Target, a heavy-metal-associated domain-containing protein from the Parcubacteria group: MPSKSMATSTFKVLHLDCQSCAMVMEGICEDTAGVTKAEVNSGKRIIVVEHEESVTPTALKQALDAEGYPVEVLTTPL

Starting antibody Fv: VH: EVQLVESGGGLVKPGGSLKLSCTASGFNVYDRNLSWVRQTPEKRLEWVAFIKKDSGEKYYPDTVKGRFTISRDNAENTLYLQMSSLKSEDTAIYYCARDEHHFLKYWGLGTTLTVSS VL: DIQMTQSPSSLSASLGGRVTITCKASQDIDLRLAWYQHKPGKGPRLLIHYAAISLPGIPSRFSGSGSGRDYSFSISNLEPEDVATYYCLQRYTGMSFGAGTKLELK

Predicted starting complex, target first:
Amino acid sequence: MPSKSMATSTFKVLHLDCQSCAMVMEGICEDTAGVTKAEVNSGKRIIVVEHEESVTPTALKQALDAEGYPVEVLTTPL
Amino acid sequence: EVQLVESGGGLVKPGGSLKLSCTASGFNVYDRNLSWVRQTPEKRLEWVAFIKKDSGEKYYPDTVKGRFTISRDNAENTLYLQMSSLKSEDTAIYYCARDEHHFLKYWGLGTTLTVSS
Amino acid sequence: DIQMTQSPSSLSASLGGRVTITCKASQDIDLRLAWYQHKPGKGPRLLIHYAAISLPGIPSRFSGSGSGRDYSFSISNLEPEDVATYYCLQRYTGMSFGAGTKLELK
Repeated sequence: MPSKSMATSTFKVLHLDCQSCAMVMEGICEDTAGVTKAEVNSGKRIIVVEHEESVTPTALKQALDAEGYPVEVLTTPL
Repeated sequence: EVQLVESGGGLVKPGGSLKLSCTASGFNVYDRNLSWVRQTPEKRLEWVAFIKKDSGEKYYPDTVKGRFTISRDNAENTLYLQMSSLKSEDTAIYYCARDEHHFLKYWGLGTTLTVSS
Repeated sequence: DIQMTQSPSSLSASLGGRVTITCKASQDIDLRLAWYQHKPGKGPRLLIHYAAISLPGIPSRFSGSGSGRDYSFSISNLEPEDVATYYCLQRYTGMSFGAGTKLELK
């Protein structure tokens, strides 16, 4: 099988009100073609998204912001 | 605007075959999870086929496995349900539906299959 | 397979009243539950997903709650347009619908 270039993007979740809201955010990200997984870590207030390299962090932020889930793009961990 | 339009329903005898179509607009059929769901005469809703976005991995409940095949065609932007070895229990209104946030948000109006002697 | 036991099968209630419908799952489904309204001649309408989150444009008189195996859906201030059949759906593994609840106004 041809391999695809994969990346991970991390976002700071600015408002995390409930567990159902976290699941909606994961679903929003996973609707995007090329996203394989999104997971909220409530303790760290982040969402981590695994995706094809062609998916940009800006597109994911725009999708989340548009549905009322404001986030900030975080730089890659050291 | 997202739209789904089913077609191809009709009257078929037991043991027969029929292929349903669902033409999509407002999105590409490869980019979203899609399902076929039926409503029986008793007003029960039953999932009968699922195709995953991108990879196209397919899933069926045991009641139709081996008899029904879901597929999609990018050129026609259409979802299909090929049904064979039809039984009277397959009589239903068949809907195609599209996920949003992992739940079926967009539905067609349905197409009716009647399986009767 | 996850079985969804929906209760009651039918309801008759007065205009302006309140009704509650329940769904019990055969195992923990971790909030992966939706509620649908279905009227003849139309596709089902998604009202609530993830147990309690209303979709855009859904009137606030529709609400959902629950966790684990036990989920509830309520309609307050009943209006004539609420006459329909209502279904729950789980999406924890596979897909399973409740048997439906037919709502009529007195």

The site centered on a target helix, uncharged along Q19, S20, M23 and V24 and acidic at E30 and D31. It also included the following loop, T32 to V35, and E67 on another helix. The light chain covered the uncharged stretch, and the heavy chain the acidic end and the loop.

Binder residues carry H: or L: for the heavy or light chain, and target residues have no prefix. Numbering is sequential along each chain. All structures and outcomes here are computed predictions, untested by experiment.

## Mutant 1

The changes were H:K53→R + L:D30→F + L:Y50→F + L:I53→L. In CDR-H2, H:K53 had hydrogen-bonded to the backbone of E30, T32 and V35. L:D30 had bonded to Q19, while L:Y50 and L:I53 in CDR-L2 covered S20 and V24.

Together, the changes sharply decreased predicted affinity, and the starting design remained the incumbent. No reliable pose emerged. Arginine may have fitted poorly among the carbonyls around lysine's compact amine, but any of the changes could be responsible.

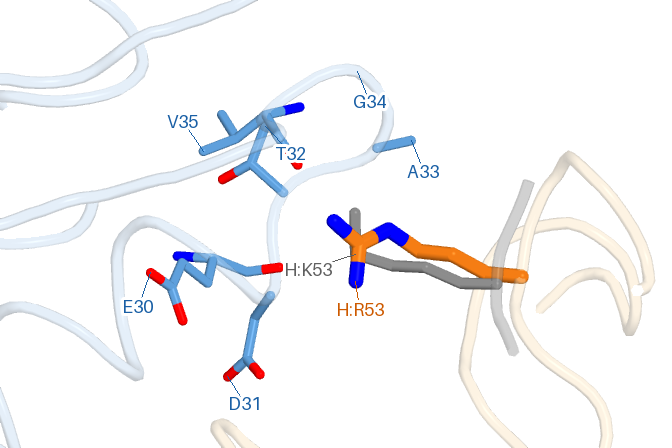
H:K53→R overlaid on the earlier pose near E30, T32 and V35, with the old side chain gray, the new one orange and target residues blue. Each close-up shows one of several predicted models, with close polar atoms joined by dashes; the text follows the consensus of the predictions, so the two can differ.

## Mutant 2

L:H49→V + L:I53→Y altered a framework residue and a CDR-L2 residue that both rested on V24, the latter also on S20.

This binder was predicted to grip the target far worse than the incumbent, and its placement was uncertain. Shortening one side chain while enlarging the other may have spoiled the fit around V24.

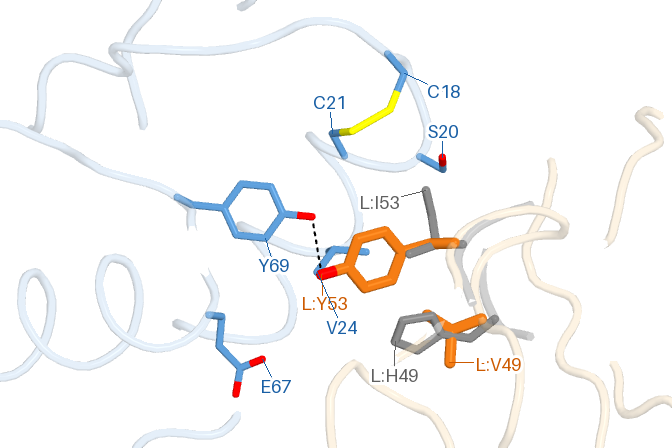
L:H49→V and L:I53→Y near S20, V24 and E67.

## Mutant 3

Next came H:H102→R + L:A52→I. The CDR-H3 histidine had touched and hydrogen-bonded to E30, while the CDR-L2 alanine had no consistent contact.

The computed effect was favorable for binding, and this became the incumbent. H:R102 lay against E26 and formed salt bridges with E26 and E30, and L:I52 reached S20. A long cation plausibly suited glutamates a helical turn apart, although the added packing may have contributed too.

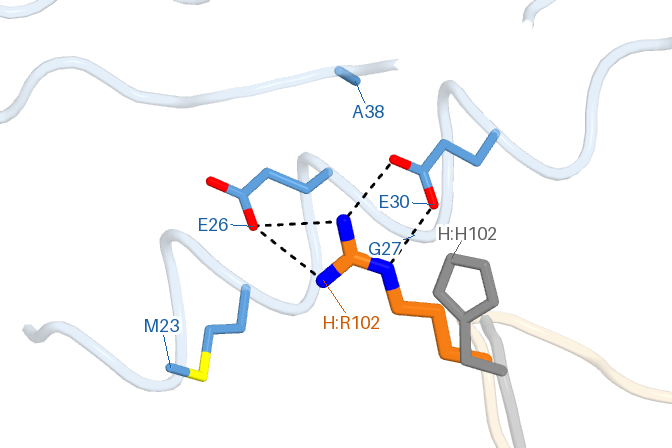
H:H102→R beside E26 and E30.

## Mutant 4

This mutant carried H:D54→E + H:E100→F. H:D54 had bonded to the G34 backbone, and H:E100 in CDR-H3 had sat near the similarly charged E67.

Predicted binding was roughly preserved, so the incumbent stayed. H:E54 kept the backbone bond but approached acidic E52. H:F100 only grazed D31 and E67, while H:H101 gained packing against E67. Relieving one repulsion and introducing another may have cancelled out.

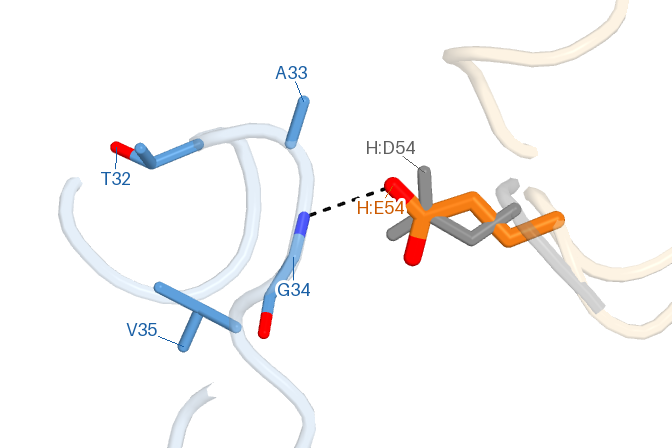
H:D54→E beside A33 and G34.

## Mutant 5

H:R32→Q + L:L31→I changed the first CDR of each chain. H:R32 had leaned on target D31 in a salt bridge, and L:L31 had lain against Q19 and M23.

Modelled binding weakened greatly, leaving no dependable pose. Glutamine cannot make that charge pair, and isoleucine branches closer to the backbone than leucine, so either could have hurt.

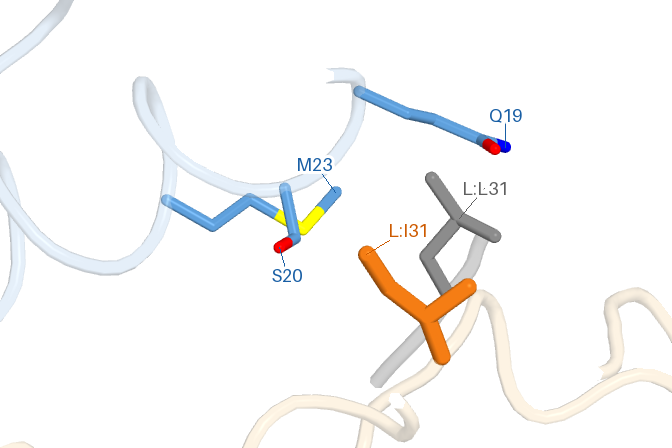
L:L31→I near Q19, S20 and M23.

## Mutant 6

In L:L31→I + L:I52→F, the leucine on Q19 and M23 was replaced along with the isoleucine on S20.

This binder was expected to bind far less avidly than the incumbent. L:I31 touched S20 and M23, L:F52 still met S20, and L:R32 reached M23. However, L:Y50 lost its packing and backbone bond to S20, and H:R102 its packing on E26. The new shapes may have crowded the tyrosine away from S20.

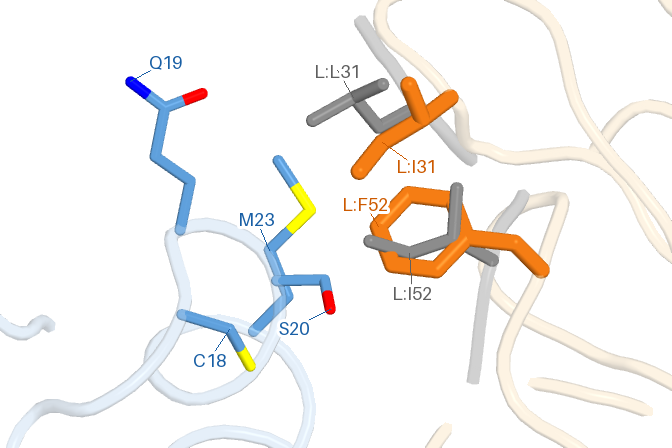
L:L31→I and L:I52→F around Q19, S20 and M23.

## Mutant 7

The changes were H:D31→Y + H:D54→E + L:I29→V + L:I53→V. H:D31 had only brushed target D31 and A33, and H:D54 had bonded to the G34 backbone. L:I53 had covered S20 and V24, while L:I29 had no lasting contact.

The set increased predicted affinity and became the incumbent. H:Y31 and H:E54 both packed against A33, with H:E54 keeping the G34 bond despite nearby E52. L:V53 retained the isoleucine's contacts, and L:V29 stayed off the target. Better coverage of A33 is a plausible reason, but no change was isolated.

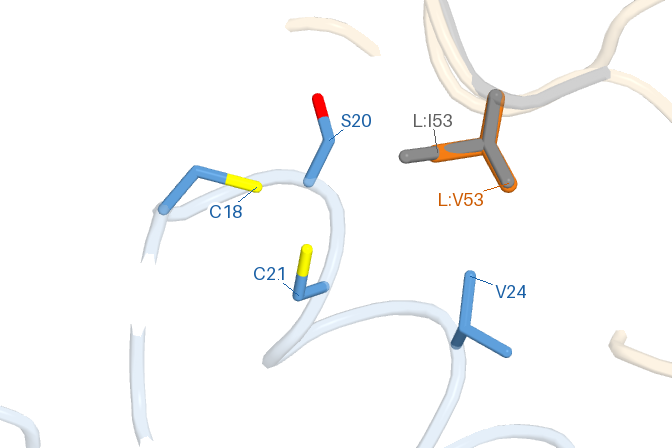
L:I53→V beside S20 and V24.

## Mutant 8

H:R32→Q + H:E54→M replaced the arginine paired with D31 and the glutamate that met A33 and G34 near E52.

The modelled grip was worse than the incumbent's. H:Q32 scarcely reached D31, and H:M54 lay against G34, T36 and E52 without the backbone bond. H:Y31 gained contacts with G34 and E52, but L:Y50 and L:V53 lost packing on S20. The new contacts apparently did not repay the lost ones.

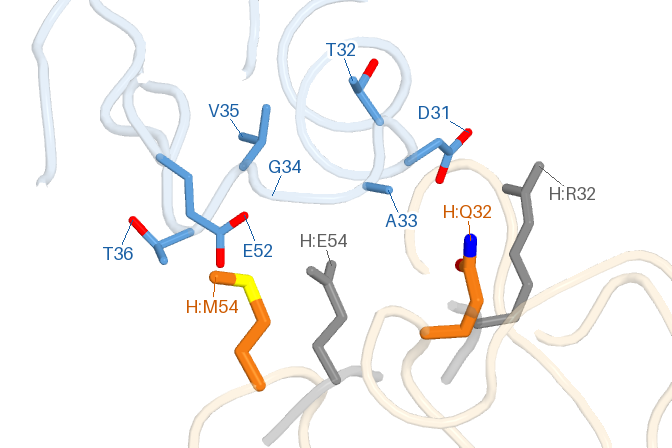
H:R32→Q and H:E54→M with D31, G34, T36 and E52.

## Mutant 9

Here the pair was H:E54→M + H:R102→V. H:E54 had contacted A33 and G34, while H:R102 had bridged to E26 and E30 and bonded to the A38 backbone.

The predicted effect was strongly unfavorable. H:M54 again met G34, T36 and E52, H:V102 hardly reached E30, and H:K53 lost its bond to T32. Valine probably lacked both the length and the charge for the acidic patch, though methionine may share the blame.

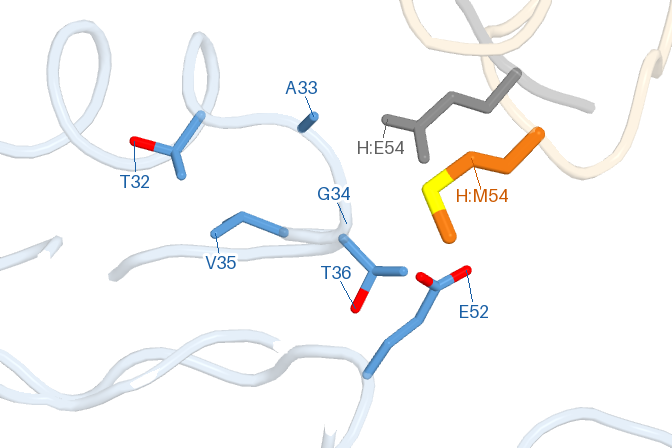
H:E54→M near G34, T36 and E52.

## Mutant 10

H:H101→V + L:Y50→F altered two rings lying on the helix. H:H101 had covered G27 and I28 and hydrogen-bonded to D31 and E67. L:Y50 had spanned S20, M23 and V24, bonding to S20 and the M23 backbone.

Computed binding was severely impaired, with no trustworthy pose. Valine has no polar side-chain atoms and phenylalanine lacks the hydroxyl, so lost hydrogen bonds are a reasonable guess.

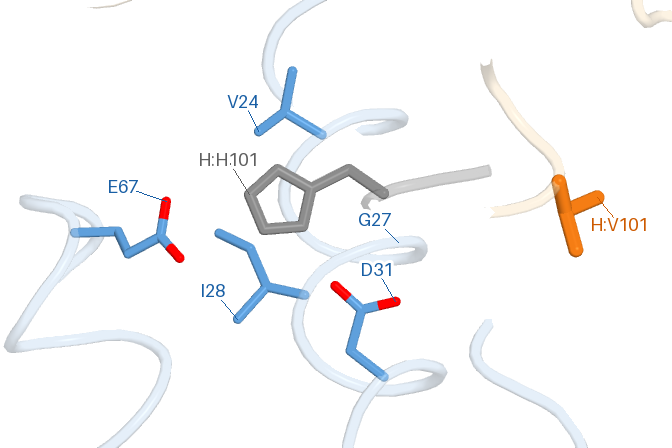
H:H101→V overlaid on the earlier pose near G27, I28, D31 and E67.

## Mutant 11

This one combined H:Y31→N + H:E100→Y + H:R102→G + L:I52→E. Previously H:Y31 had rested on A33, H:E100 had skimmed D31, H:R102 had held E26, E30 and A38, and L:I52 had met S20.

Binding weakened in the prediction. H:N31 stayed on A33, H:Y100 bonded to E67 and L:E52 to S20, and H:H101 gained packing. Glycine, however, gave up the arginine's contacts, and H:R32 traded its D31 salt bridge for a backbone bond. The new hydrogen bonds may have partly cushioned the loss of H:R102.

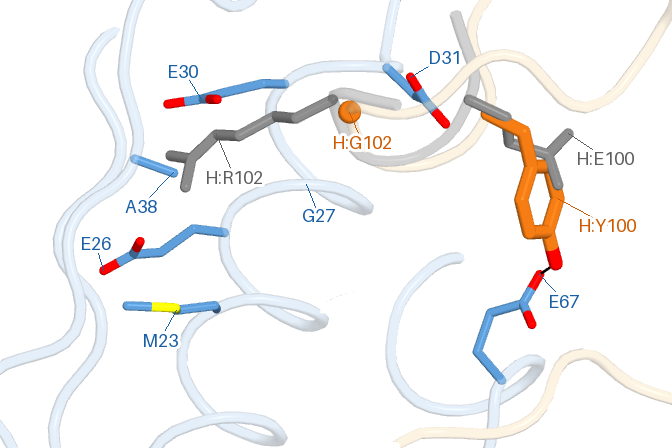
H:R102→G and H:E100→Y with E26, E30, D31 and E67.

## Mutant 12

H:Y31→W + H:R102→L enlarged the ring on A33 and replaced the arginine spanning E26 and E30.

The binder was predicted to bind much less avidly than the incumbent. H:W31 still sat on A33, but H:E54 no longer did, and H:L102 merely brushed D31. H:R32 again switched to the D31 backbone. The likeliest cost was leaving the glutamates without their charged partner.

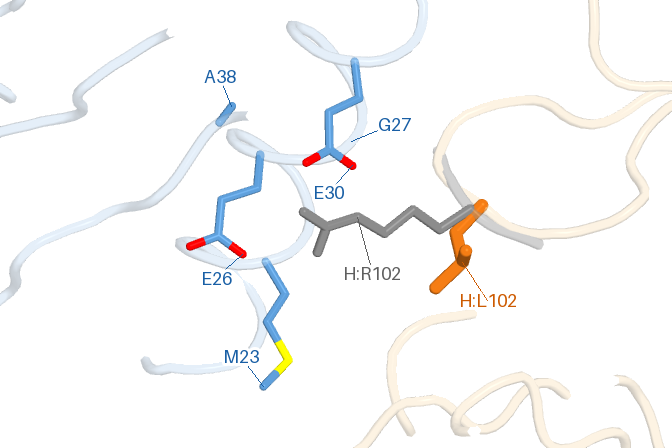
H:R102→L near E26, E30 and A38.

## Mutant 13

The changes were H:R32→Y + H:R102→K + L:D30→E + L:L31→D. H:R32 had paired with D31, and H:R102 with E26 and E30. L:D30 had grazed M23, while L:L31 lay against Q19 and M23.

They greatly decreased computed affinity, and no convincing pose was found. Lysine kept its position's charge, but the set removed another cation and put an acid beside hydrophobic M23. Whether lysine alone would serve remained unresolved.

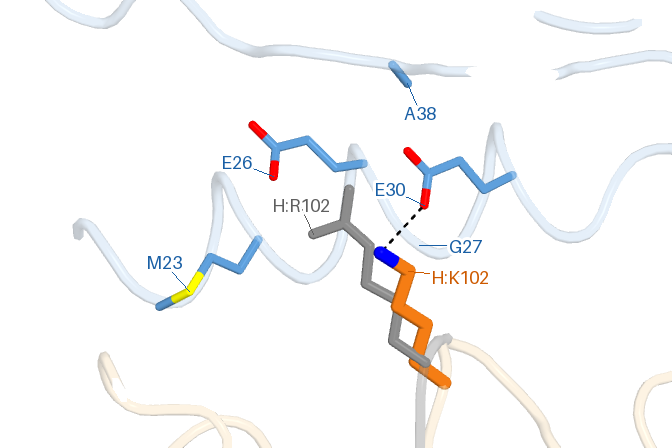
H:R102→K near E26, E30 and A38.

## Mutant 14

H:E54→G + H:R102→H removed the side chain at A33 and G34 and restored histidine where arginine had engaged E26, E30 and A38.

The predicted grip was far worse. H:G54 made no stable contact, H:H102 held only E30, and H:R32 moved from salt bridge to backbone bond. This agreed with arginine's reach and charge mattering, although the loop contacts vanished at the same time.

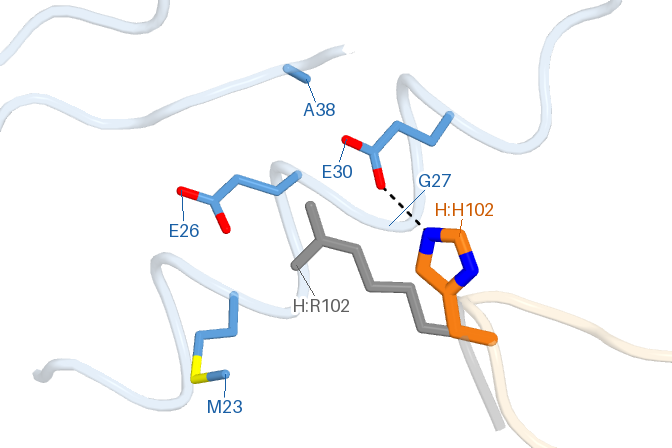
H:R102→H beside E26, E30 and A38.

## Mutant 15

Next was H:E100→N + L:Y50→W. The glutamate had made only glancing contact with D31, while the tyrosine had lain across S20, M23 and V24.

The modelled effect was highly unfavorable, and the binder adopted a different pose. There H:N100 touched G27 and bonded to D31, while L:W50 just skimmed E67. The larger indole may not have fitted the tyrosine's place on the helix.

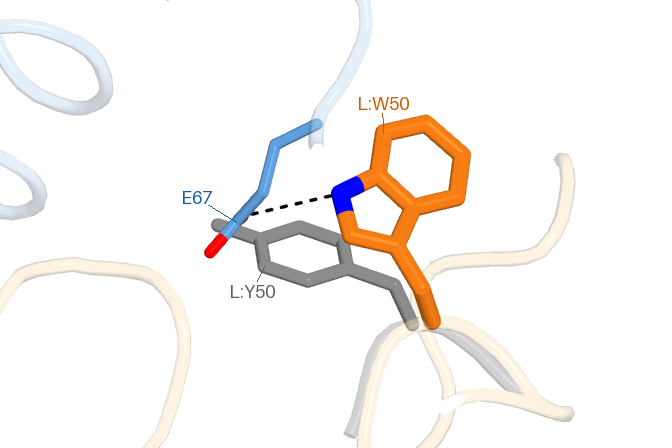
L:Y50→W near E67, with the old binder overlaid on the new pose.

## Mutant 16

L:D30→I + L:I52→L changed an aspartate at the fringe of M23 and the isoleucine against S20.

Predicted binding was heavily impaired. L:I30 remained marginal, and L:L52 nearly lost S20, which L:L31 now touched. In the heavy chain, H:E54 and H:R102 lost packing, H:R32 switched to the D31 backbone, and H:E100 approached E67. The binder may have shifted subtly, but these contacts do not fully explain so large a drop.

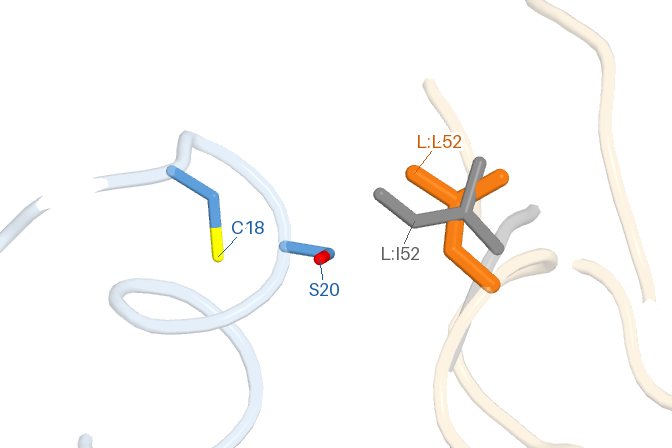
L:I52→L near C18 and S20.

## Mutant 17

H:E100→F + L:H49→M replaced the glutamate skimming D31 and the framework histidine resting on V24.

Binding improved in the prediction, making this the incumbent. L:M49 packed against V24, H:F100 only brushed D31 and E67, and H:H101 gained packing on E67. H:R32 exchanged its salt bridge for the backbone bond here too, so that bridge seemed dispensable. Flexible, nonpolar methionine may have suited V24, and removing an acid near D31 and E67 may have eased repulsion. Neither change was tested alone.

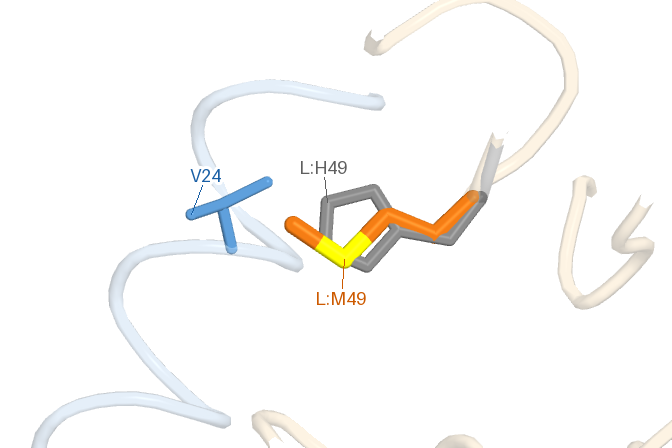
L:H49→M beside V24.

## The final design

Mutant 17 was the overall best, with a confidently modelled interface and far better predicted binding than the start. It accumulated H:D31→Y + H:D54→E + H:E100→F + H:H102→R + L:I29→V + L:H49→M + L:A52→I + L:I53→V.

Final sequence: VH: EVQLVESGGGLVKPGGSLKLSCTASGFNVYYRNLSWVRQTPEKRLEWVAFIKKESGEKYYPDTVKGRFTISRDNAENTLYLQMSSLKSEDTAIYYCARDFHRFLKYWGLGTTLTVSS VL: DIQMTQSPSSLSASLGGRVTITCKASQDVDLRLAWYQHKPGKGPRLLIMYAIVSLPGIPSRFSGSGSGRDYSFSISNLEPEDVATYYCLQRYTGMSFGAGTKLELK

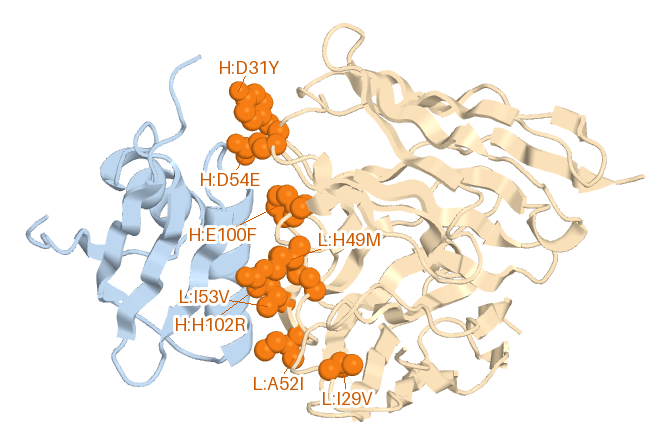
The whole final complex, with the target pale blue, the binder pale orange and side chains that differ from the start as orange spheres.

## What this target wants

Every mutant combined changes, so preferences at single positions are inferences. On the acidic part of the helix, the predictions favor a long cation, H:R102, reaching both E26 and E30. Beside it they favor the hydrogen-bonding ring of H:H101 between D31 and E67, with H:R32 also meeting D31. An uncharged residue such as H:F100 is acceptable at the edge.

At the target loop, they favor backbone hydrogen bonds from H:K53 and H:E54, with H:Y31 covering A33. From Q19 to V24, they favor closely fitted, mostly nonpolar side chains: L:Y50, surrounded by L:L31, L:M49, L:I52 and L:V53.

The predictions argue against short or uncharged replacements for H:R102, giving up the G34 backbone bond, and adding bulkier aromatics to CDR-L2. Shape appears to matter as much as hydrophobicity on the light-chain side, where every mutant containing a swap between leucine and isoleucine was predicted to bind far worse.